# Reading a Binder Against ArsR, One Mutation at a Time

The target is the regulatory protein ArsR from Bacteria; proteins of this family are DNA-binding repressors that respond to toxic metals and metalloids. The binder is a minibinder of 72 residues. Structures and outcomes alike are computed here, not measured: plausible forecasts that still await a laboratory test.

Target sequence: MEIIEIFKILSDETRFKIIELLLQNDYCVGALASKLNISSAAVSQHLQILRKAGIVKGEKRGYWTHYIVERNVIRKMAETLSKFADLPKNNKNFCSRESLDEKTPCKCDFKFSERKKQFKK

Starting design: SEEELRQRIREIAARMGVELEPEEDDGILTFRDANGQEYFAPLSDYPGLSDEEIDAKLAETFAEQRERAAAQ

In silico complex, binder last:
Amino acid sequence: MEIIEIFKILSDETRFKIIELLLQNDYCVGALASKLNISSAAVSQHLQILRKAGIVKGEKRGYWTHYIVERNVIRKMAETLSKFADLPKNNKNFCSRESLDEKTPCKCDFKFSERKKQFKK
Amino acid sequence: SEEELRQRIREIAARMGVELEPEEDDGILTFRDANGQEYFAPLSDYPGLSDEEIDAKLAETFAEQRERAAAQ
């Protein structure tokens, strides 16, 4: 599954809260439903989405199942965001007028809009 | 037993036009109706319930999840 789909899945407020709760404790569906004040069926629907995406897994103990967050998935998300934060600026003609057709001229000029502050002191 | 409980649930759901999907050993009951709509419920909610109680709980669950699917 592509990382963007994982971010989309966790953008849901209820699923986000489920992940926070499960990272702190091994809750069953009933406990999650109580803490979130939603039905156990609604929790099950969210957990199924999370499980199919590989974000959580269930450990069945008779009729009860406890859910565990796959922490390696959480780490991969963090690594992705960290890499975005560290992307260098491209100082070449990223939005070059030579690459635009006449029908859709681009008004941005990254070369001319990039003014270097003087760091000489 | 769990197998007997699942069979009771399967039979009751079938009378509502909803099929219980094969077990995935994750503690979630997954159902599908003739329109392809999926429904979910925790297995842990059902032990100890009579057939009438199972019927009522499944009906409530399917109605709730139809409403949620329509709102999305």
């Amino acid at each position: 599954m592509e990382i963007i789909e994982i971010f989309k899945i966790l953008s849901d407020e209820t699923r986000f809260k489920i992940i926070e709760l499960l990272l702190q404790n091994d809750y069953c569906v009933g406990a999650l439903a109580s803490k979130l004040n939603i039905s156990s069926a609604a929790v099950s629907q969210h957990l199924q989405i999370l499980r199919k995406a590989g974000i959580v897994k269930g450990e069945k103990r008779g009729y009860w199942t406890h859910y565990i967050v796959e922490r390696n998935v959480i780490r991969k998300m963090a690594e992705t965001l960290s890499k975005f934060a560290d992307l260098p600026k491209n100082n070449k003609n990223f939005c070059s007028r030579e690459s635009l057709d006449e029908k859709t001229p681009c008004k941005c000029d990254f070369k001319f809009s990039e003014r270097k502050k003087q760091f000489k002191k | 037993s769990e197998e007997e409980l699942r069979q009771r649930i399967r039979e009751i759901a079938a009378r509502m036009g909803v099929e219980l999907e094969p077990e995935e050993d994750d503690g979630i009951l997954t159902f599908r109706d003739a329109n392809g709509q999926e429904y979910f419920a925790p297995l842990s909610d059902y032990p100890g319930l009579s057939d009438e109680e199972i019927d009522a709980k499944l009906a409530e669950t399917f109605a709730e999840q139809r409403e949620r699917a329509a709102a999305q």

How does the starting design sit? It covers a target helix running roughly from Ser40 to Lys52, and the neighbouring strands and loop from Val56 to Tyr67. Much of this surface is polar, and Arg51, Lys52, Lys57 and Lys60 make it positively charged. The binder answers with acids: its Glu2, Glu23 and Asp25 form salt bridges with target Lys60, while its Glu24 and Asp26 pair with target Arg51. Between the charges lie less polar contacts. Binder Ile28 and Phe40 rest on the target helix around Gln48, binder Pro42 sits against target Val29 and Ser40, and binder Leu5, Leu43 and Pro47 gather around target Tyr63. The binder's second helix adds Glu64, Gln65 and Arg68 near target Ser39, Ala41 and Gln45.

Each mutant below is built on the reference, the best design so far. A mutant that is predicted to bind better becomes the new reference; otherwise its mutations are dropped.

## Phe40 to Glu

Binder Phe40, on the second strand, lies against target Ser44, Gln45 and Gln48. What happens if this aromatic ring becomes an acid?

Result: the mutant scores far below the reference, which stays as it was. The model finds no dependable placement for Glu40, so no new contacts can be read. A likely reason is that a charged side chain cannot replace the broad nonpolar surface of the ring.

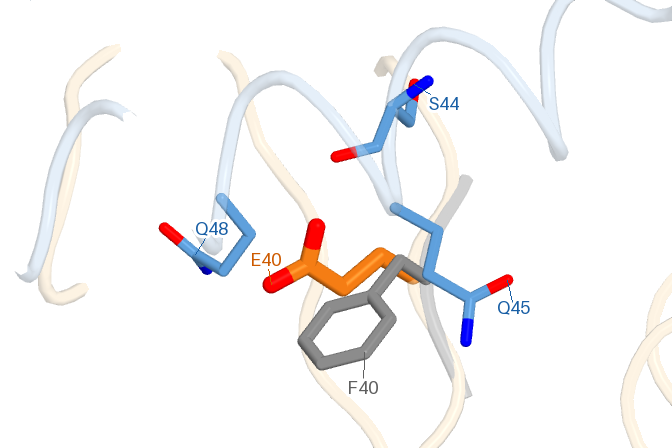
Phe40 to Glu, laid onto the earlier design's pose, with the old side chain in gray, the new one in orange and target Ser44, Gln45 and Gln48 in blue. These views use one predicted model apiece and draw its polar contacts as dashes; some don't hold up in repeat predictions, and the text doesn't count them.

## Gln65 to Arg

Binder Gln65, on the second helix, hydrogen-bonds through its side chain to the backbone of target Ala41. Does a longer, positively charged side chain serve better here?

Result: predicted binding is improved, and Arg65 is carried forward in the new reference. Arg65 now hydrogen-bonds to target Gln45 and lies against it, though the backbone hydrogen bond from binder Ser1 to target Tyr63 disappears. The longer side chain probably gains by reaching more of Gln45.

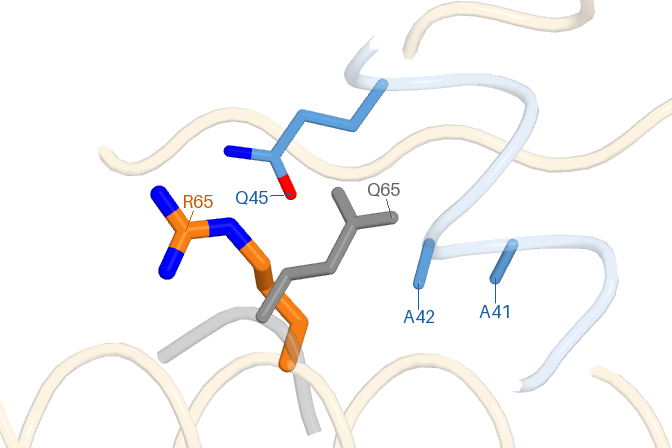
Gln65 to Arg, beside target Ala41, Ala42 and Gln45.

## Glu2 to Ile with Ala41 to Ser

Binder Glu2, on the first helix, has a salt bridge with target Lys60, a backbone hydrogen bond to target Tyr63 and contact with that ring. Binder Ala41 only grazes target Ala41 and Ser44. Can a greasy residue at 2 and a small polar one at 41 do as well?

Result: this mutant is predicted to destabilize the complex, so the reference is kept. Ile2 touches target Gly62 and Tyr63 but cannot pair with Lys60, a plausible part of the cost. Ser41 still has only slight contact with target Ser44, and Arg65 loses its hydrogen bond to Gln45. The two mutations are not separated.

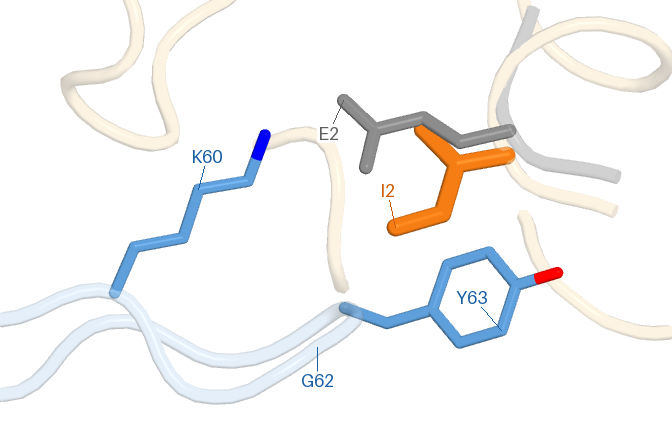
Glu2 to Ile, beside target Lys60, Gly62 and Tyr63.

## Glu23 to Ile with Pro42 to Lys

Binder Glu23, in a loop, forms a salt bridge with target Lys60. Binder Pro42, on the second strand, sits against target Val29 and Ser40. What if the acid turns greasy and the proline turns basic?

Result: predicted binding is greatly reduced, and neither mutation is kept. The model does not settle on a position for either new side chain. Losing an acid near Lys60 and placing a charge beside Val29 could both hurt, but the pair cannot be untangled.

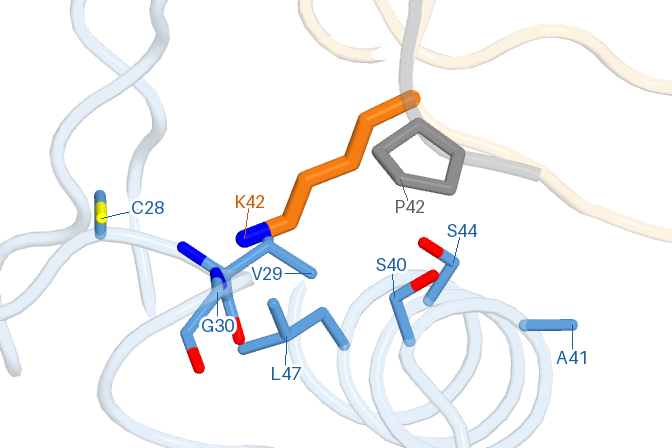
Pro42 to Lys, laid onto the earlier design's pose, with target Cys28, Val29, Gly30, Ser40, Ala41, Ser44 and Leu47.

## Asp45 to Glu with Arg65 to Phe

Binder Asp45, in a loop, hydrogen-bonds to target Ser40. Arg65, now in the reference, bonds to and lies against target Gln45. Would a slightly longer acid and an aromatic ring suit these places?

Result: the mutant scores above the reference and replaces it, carrying both mutations forward. Glu45 keeps the hydrogen bond to Ser40. Phe65 rests on target Ala41 and Gln45, while binder Arg68 loses its contact with target Ala42. The ring's added nonpolar contact with Ala41 may help, though the gain belongs to the pair.

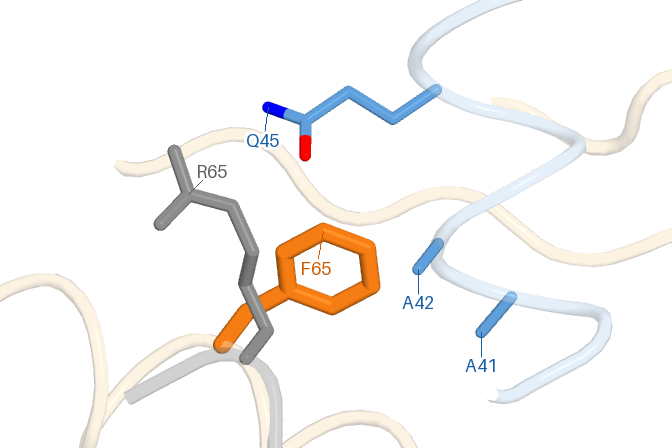
Arg65 to Phe, beside target Ala41, Ala42 and Gln45.

## Leu43 to Trp with Glu45 to Leu

Binder Leu43, in a loop, lies against target Tyr63, and Glu45 hydrogen-bonds to target Ser40. What do a large aromatic at 43 and a nonpolar residue at 45 change?

Result: predicted binding is reduced, and the reference remains. Trp43 still meets Tyr63, but Leu45 has no lasting contact with the target. Leucine's side chain cannot hydrogen-bond to Ser40, which probably contributes; the effect of Trp43 is not isolated.

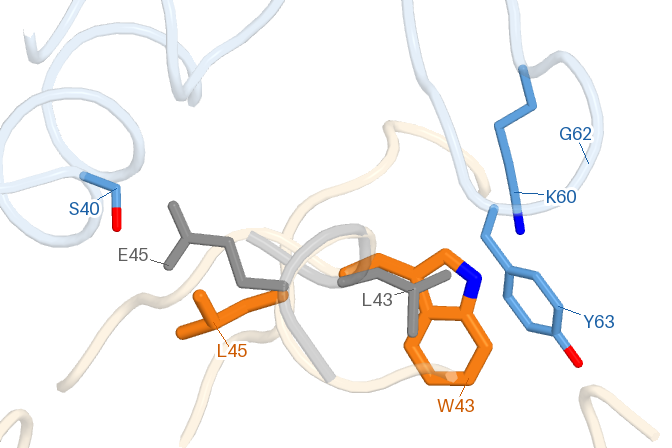
Leu43 to Trp and Glu45 to Leu, beside target Ser40, Lys60, Gly62 and Tyr63.

## Pro42 to Leu with Glu64 to Thr

Binder Pro42 again touches target Val29 and Ser40. Binder Glu64, on the second helix, hydrogen-bonds to target Ser39. Can leucine, also nonpolar, stand in for proline while a shorter polar residue takes over at 64?

Result: the mutant scores far below the reference and is set aside. Neither new side chain has a trustworthy placement. Since Leu42 remains nonpolar, polarity alone does not explain the drop, and the contacts do not show which mutation matters more.

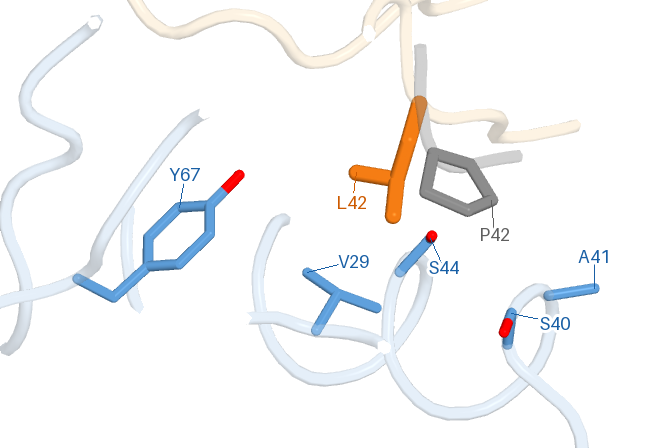
Pro42 to Leu, beside target Val29, Ser40, Ala41, Ser44 and Tyr67.

## Met16 to Gln

Binder Met16 is on the first helix and has no steady contact with the target. Does making it polar matter?

Result: predicted binding is essentially unchanged, and Met16 stays. Gln16 makes no steady contact either, which fits a position away from the interface.

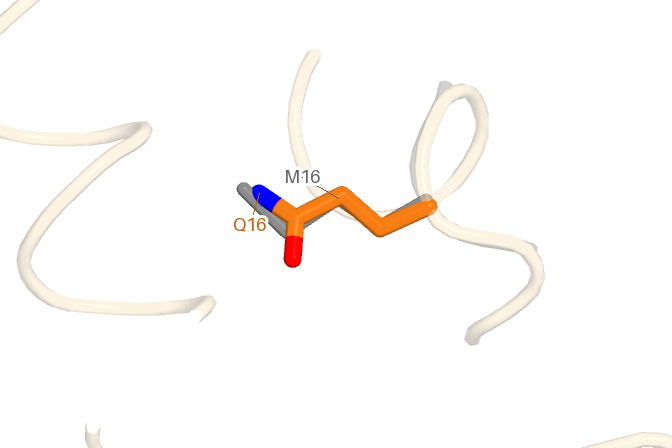
Met16 to Gln, with no target residue close enough to be drawn.

## Asp55 to Glu

Binder Asp55, on the second helix, also lacks steady contact with the target. Does a longer acid find something to hold?

Result: the mutant scores level with the reference, which keeps Asp55. Glu55 gains no steady contact, and the charge is the same, so little change is to be expected.

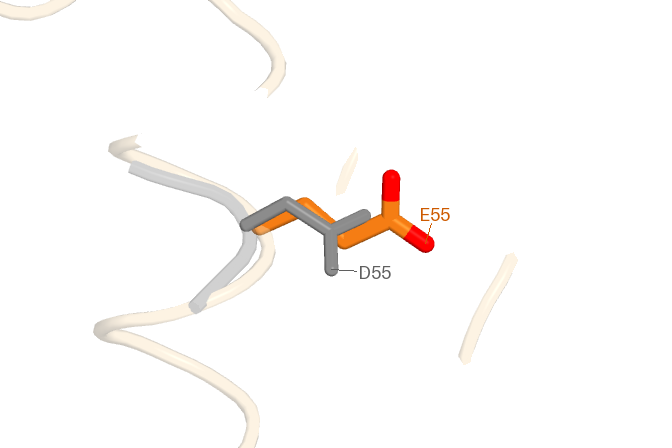
Asp55 to Glu, with no target residue close enough to be drawn.

## Glu24 to Gln

Binder Glu24, in a loop, forms salt bridges with target Arg51 and Lys52. How much does its charge matter?

Result: predicted binding is about the same, and Glu24 is retained. Gln24 is neutral and only brushes target Arg51. The lost salt bridges apparently add little to this prediction, perhaps because charged groups also interact well with water.

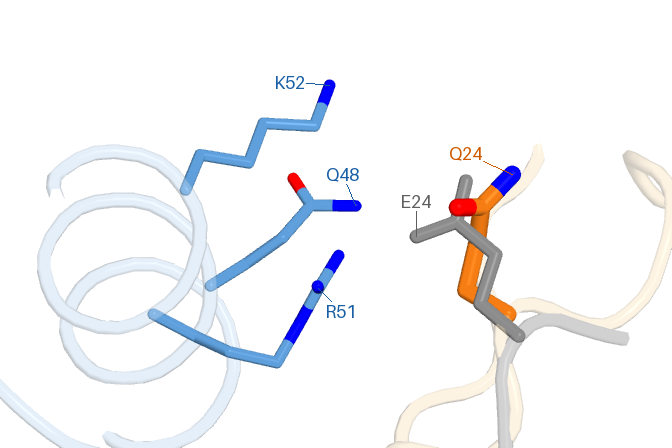
Glu24 to Gln, beside target Gln48, Arg51 and Lys52.

## Val18 to Ala with Asp26 to Phe

Binder Val18, in a loop, has no steady target contact. Binder Asp26, in another loop, pairs with and lies against target Arg51, and its backbone hydrogen-bonds to target Tyr67. What if the valine shrinks and the acid becomes a ring?

Result: the mutant is predicted to stabilize the complex and becomes the new reference, with both mutations carried forward. Phe26 spreads over target Leu47, Gln48, Arg51, Val56, Lys57, Gly58 and Tyr67 and keeps the backbone hydrogen bond to Tyr67. Binder Glu24 gains a hydrogen bond to Gln48, while Asp25 loses its salt bridge with Lys60. Phe26's wide nonpolar contact is the likelier source of the gain, since Ala18 still touches nothing steadily, but the two were not tried apart.

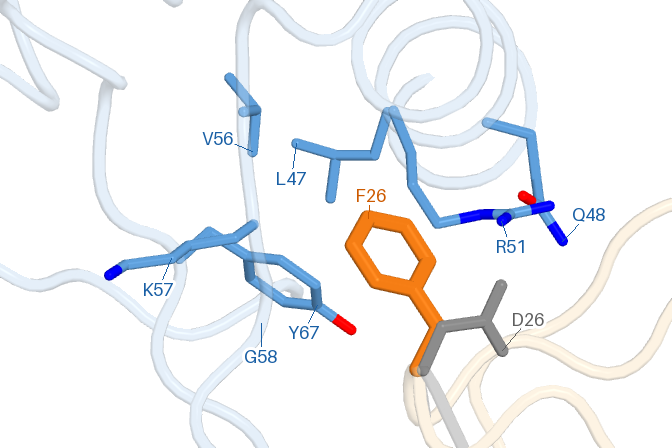
Asp26 to Phe, beside target Leu47, Gln48, Arg51, Val56, Lys57, Gly58 and Tyr67.

## Leu43 to Phe with Phe65 to Tyr

Binder Leu43 lies against target Tyr63, and Phe65 against target Ala41 and Gln45. Does a ring at 43, plus a hydroxyl on the ring at 65, add anything?

Result: predicted binding is reduced, so both mutations are dropped. Phe43 still meets Tyr63, and Tyr65 even adds a side-chain hydrogen bond to the backbone of Ala41. Elsewhere, binder Glu2 loses its backbone hydrogen bond to Tyr63 and Leu5 its contact there. Those losses may outweigh the gain, but neither mutation can be singled out.

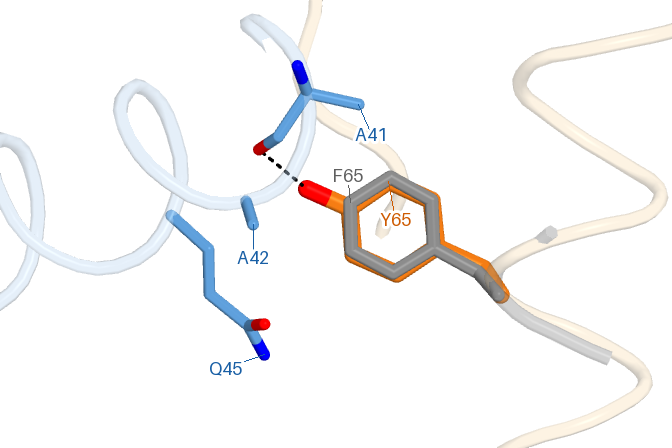
Phe65 to Tyr, beside target Ala41, Ala42 and Gln45.

## Glu2 to Ala with Gly27 to Ser

Binder Glu2 holds target Lys60 and Tyr63 as before. Binder Gly27, in a loop, just reaches target Lys60, Thr65 and Tyr67. What follows from trimming the acid and adding a hydroxyl to the glycine?

Result: the mutant scores far below the reference, which stands. Ala2 keeps only contact with Tyr63. Ser27 gains hydrogen bonds to Thr65 and Tyr67, but Phe26 lets go of Leu47 and Gln48 and moves onto Lys60. Loss of the Lys60 salt bridge and disturbance of Phe26 are both plausible causes, and the pair leaves them unresolved.

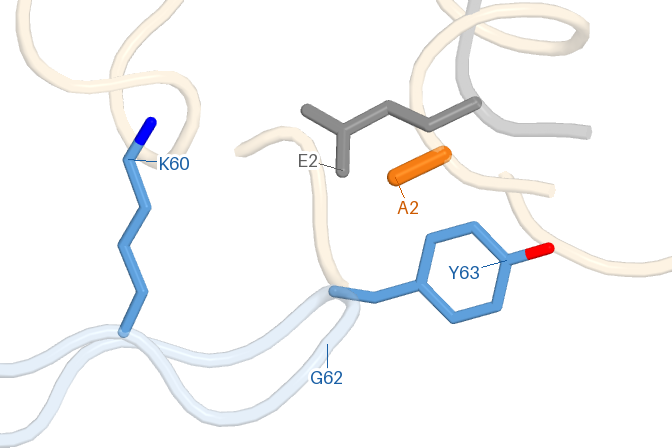
Glu2 to Ala, beside target Lys60, Gly62 and Tyr63.

## Glu64 to Lys with Phe65 to Trp

Binder Glu64 hydrogen-bonds to target Ser39, and its neighbour Phe65 covers target Ala41 and Gln45. What do a reversed charge and a larger ring do?

Result: this mutant is predicted to destabilize the complex strongly, and the reference holds. Lys64 has only marginal contact with Ser39, whereas Trp65 still covers Ala41 and Gln45. The lost hydrogen bond may contribute, but it hardly explains so large a drop.

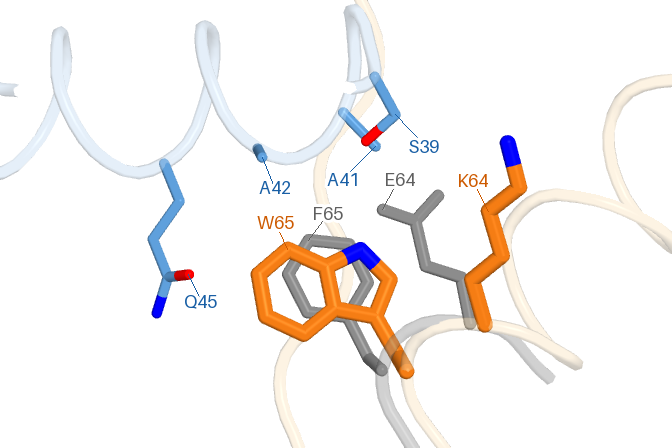
Glu64 to Lys and Phe65 to Trp, beside target Ser39, Ala41, Ala42 and Gln45.

## Asp25 to Met with Pro47 to Val

Binder Asp25, in a loop, lies against target Lys60, and binder Pro47, in another loop, against target Tyr63. Can two nonpolar side chains fill these roles?

Result: predicted binding falls far below that of the reference, and neither mutation is kept. Val47 still touches Tyr63. Met25 has only faint contact with Gly58 and Lys60, and binder Arg6 now brings a like charge close to Lys60. Removing an acid beside that lysine is a reasonable suspect, though the mutations remain entangled.

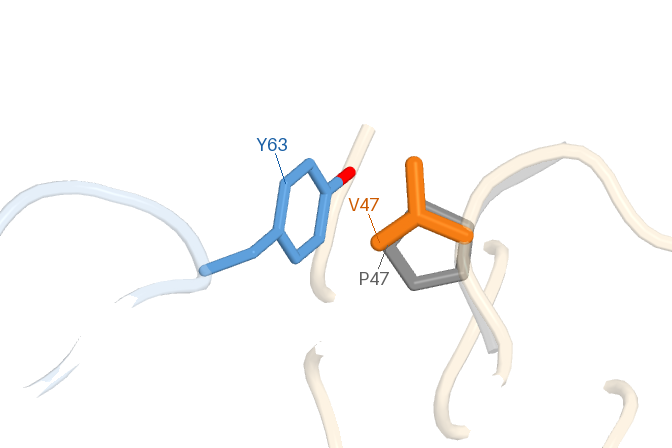
Pro47 to Val, beside target Tyr63.

## Glu24 to Arg with Ser44 to Asp

Binder Glu24 pairs with target Arg51 and hydrogen-bonds to target Gln48. Binder Ser44, in a loop, has slight contact with target Tyr63. What if 24 becomes basic while 44 becomes acidic?

Result: the mutant scores about the same as the reference, which is left as it is. Arg24 merely grazes target Lys60, while Asp44 lies against Tyr63 and Trp64. The new contacts at 44 may offset the losses at 24, but the pair cannot show this.

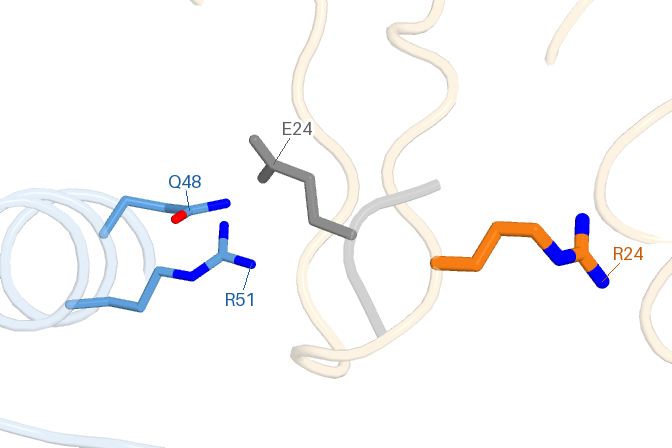
Glu24 to Arg, beside target Gln48 and Arg51.

## Pro42 to Asp with Glu45 to Phe

Binder Pro42 sits against target Val29 and Ser40, and Glu45 hydrogen-bonds to Ser40. Can an acid and an aromatic ring take their places?

Result: predicted binding is greatly reduced, and the reference is unchanged. Neither new side chain can be placed with confidence. A charge beside Val29 and a ring unable to replace the acid's hydrogen bond are both possible reasons.

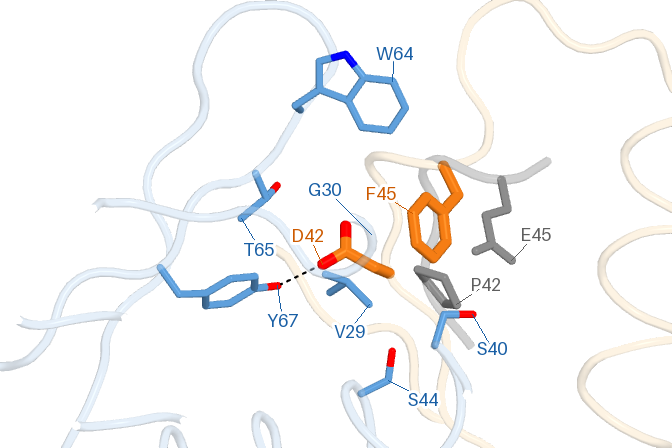
Pro42 to Asp and Glu45 to Phe, beside target Val29, Gly30, Ser40, Ser44, Trp64, Thr65 and Tyr67.

## Phe26 to Trp

Phe26 covers target residues from Leu47 to Tyr67 and keeps its backbone hydrogen bond to Tyr67. Is a bigger aromatic better still?

Result: the mutant scores below the reference, so Phe26 stays. Trp26 adds a side-chain hydrogen bond to Gln48 and a backbone one to Thr65, yet loses contact with Val56, Lys57 and Gly58. The larger ring system probably fits this spot less well.

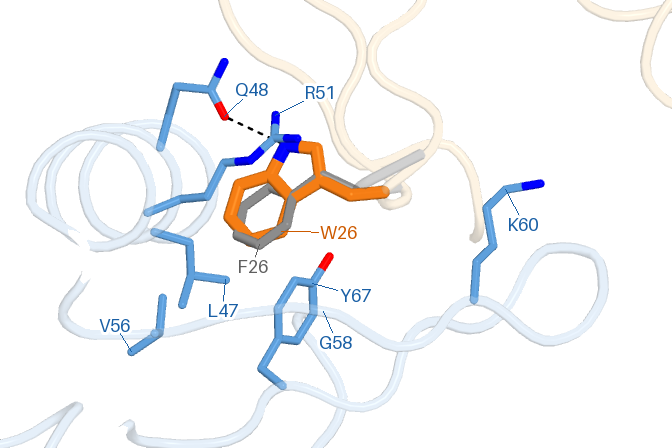
Phe26 to Trp, beside target Leu47, Gln48, Arg51, Val56, Gly58, Lys60 and Tyr67.

## Ile28 to Asp

Binder Ile28, on the first strand, rests on target Ser44 and Gln48. Could an acid make use of these polar neighbours?

Result: the mutant is predicted to destabilize the complex by a large margin, and Ile28 is kept. Asp28 hydrogen-bonds to target Tyr67 instead, and Phe26 loses its contacts with Leu47, Val56 and Lys57. Swapping a nonpolar side chain for a charged one probably costs both direct contact and support for Phe26.

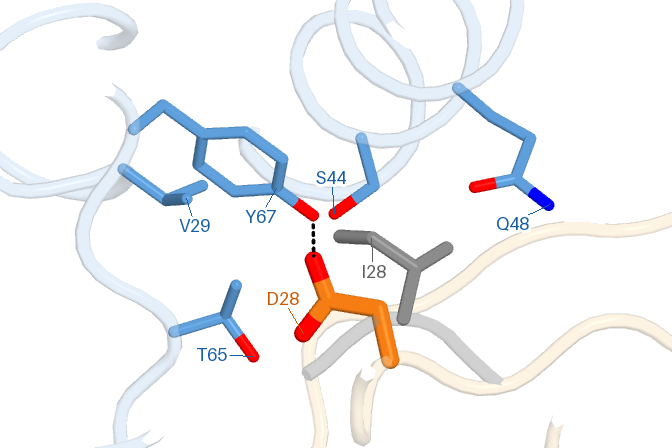
Ile28 to Asp, beside target Val29, Ser44, Gln48, Thr65 and Tyr67.

## The best design

The best design is the last reference. It differs from the start by Val18 to Ala, Asp26 to Phe, Asp45 to Glu and Gln65 to Phe, and its predicted binding is far better.

Best design: SEEELRQRIREIAARMGAELEPEEDFGILTFRDANGQEYFAPLSEYPGLSDEEIDAKLAETFAEFRERAAAQ

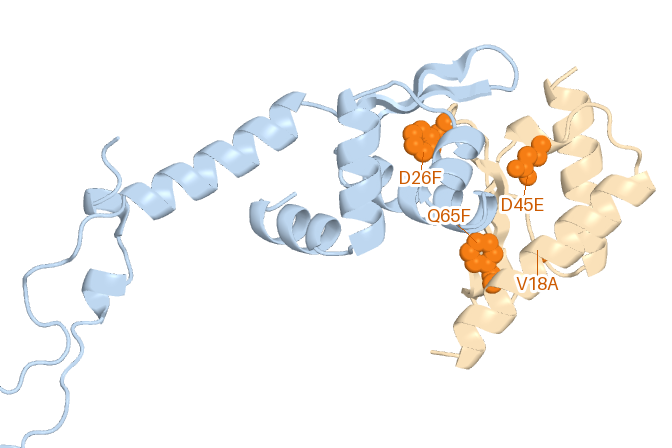
The whole final complex, with the target in pale blue, the binder in pale orange and the side chains that differ from the start as orange spheres.

## What this target wants from a binder

The predictions favor a nonpolar centre on the target helix. Binder positions 28 and 40 call for Ile and Phe; an acid at either, tried alone, is predicted to be very costly. Position 26 favors Phe, which reaches both helix and strands. Trp there is predicted to be worse, so more size is not automatically better.

At position 65, Arg alone improves on Gln, and Phe does better still in company with Glu45. Tyr and Trp both fall short, but only alongside other changes. Pro42 looks hard to replace: Lys, Leu and Asp all fare far worse, though always with a partner mutation. Leu43 is likewise best kept, with the same caution about its Trp and Phe mutants.

Around the rim, the predictions favor acids at 2 and 25 near target Lys60, at 45 for target Ser40 and at 64 for target Ser39. The evidence for each comes from paired mutations. Position 24 is more forgiving: losing its charge alone changes little, so not every salt bridge earns its place. Positions 16 and 55, away from the target, tolerate the mild changes tried.

What to avoid, then, is charge in the nonpolar centre, loss of acids near Lys60, and larger rings chosen for size alone.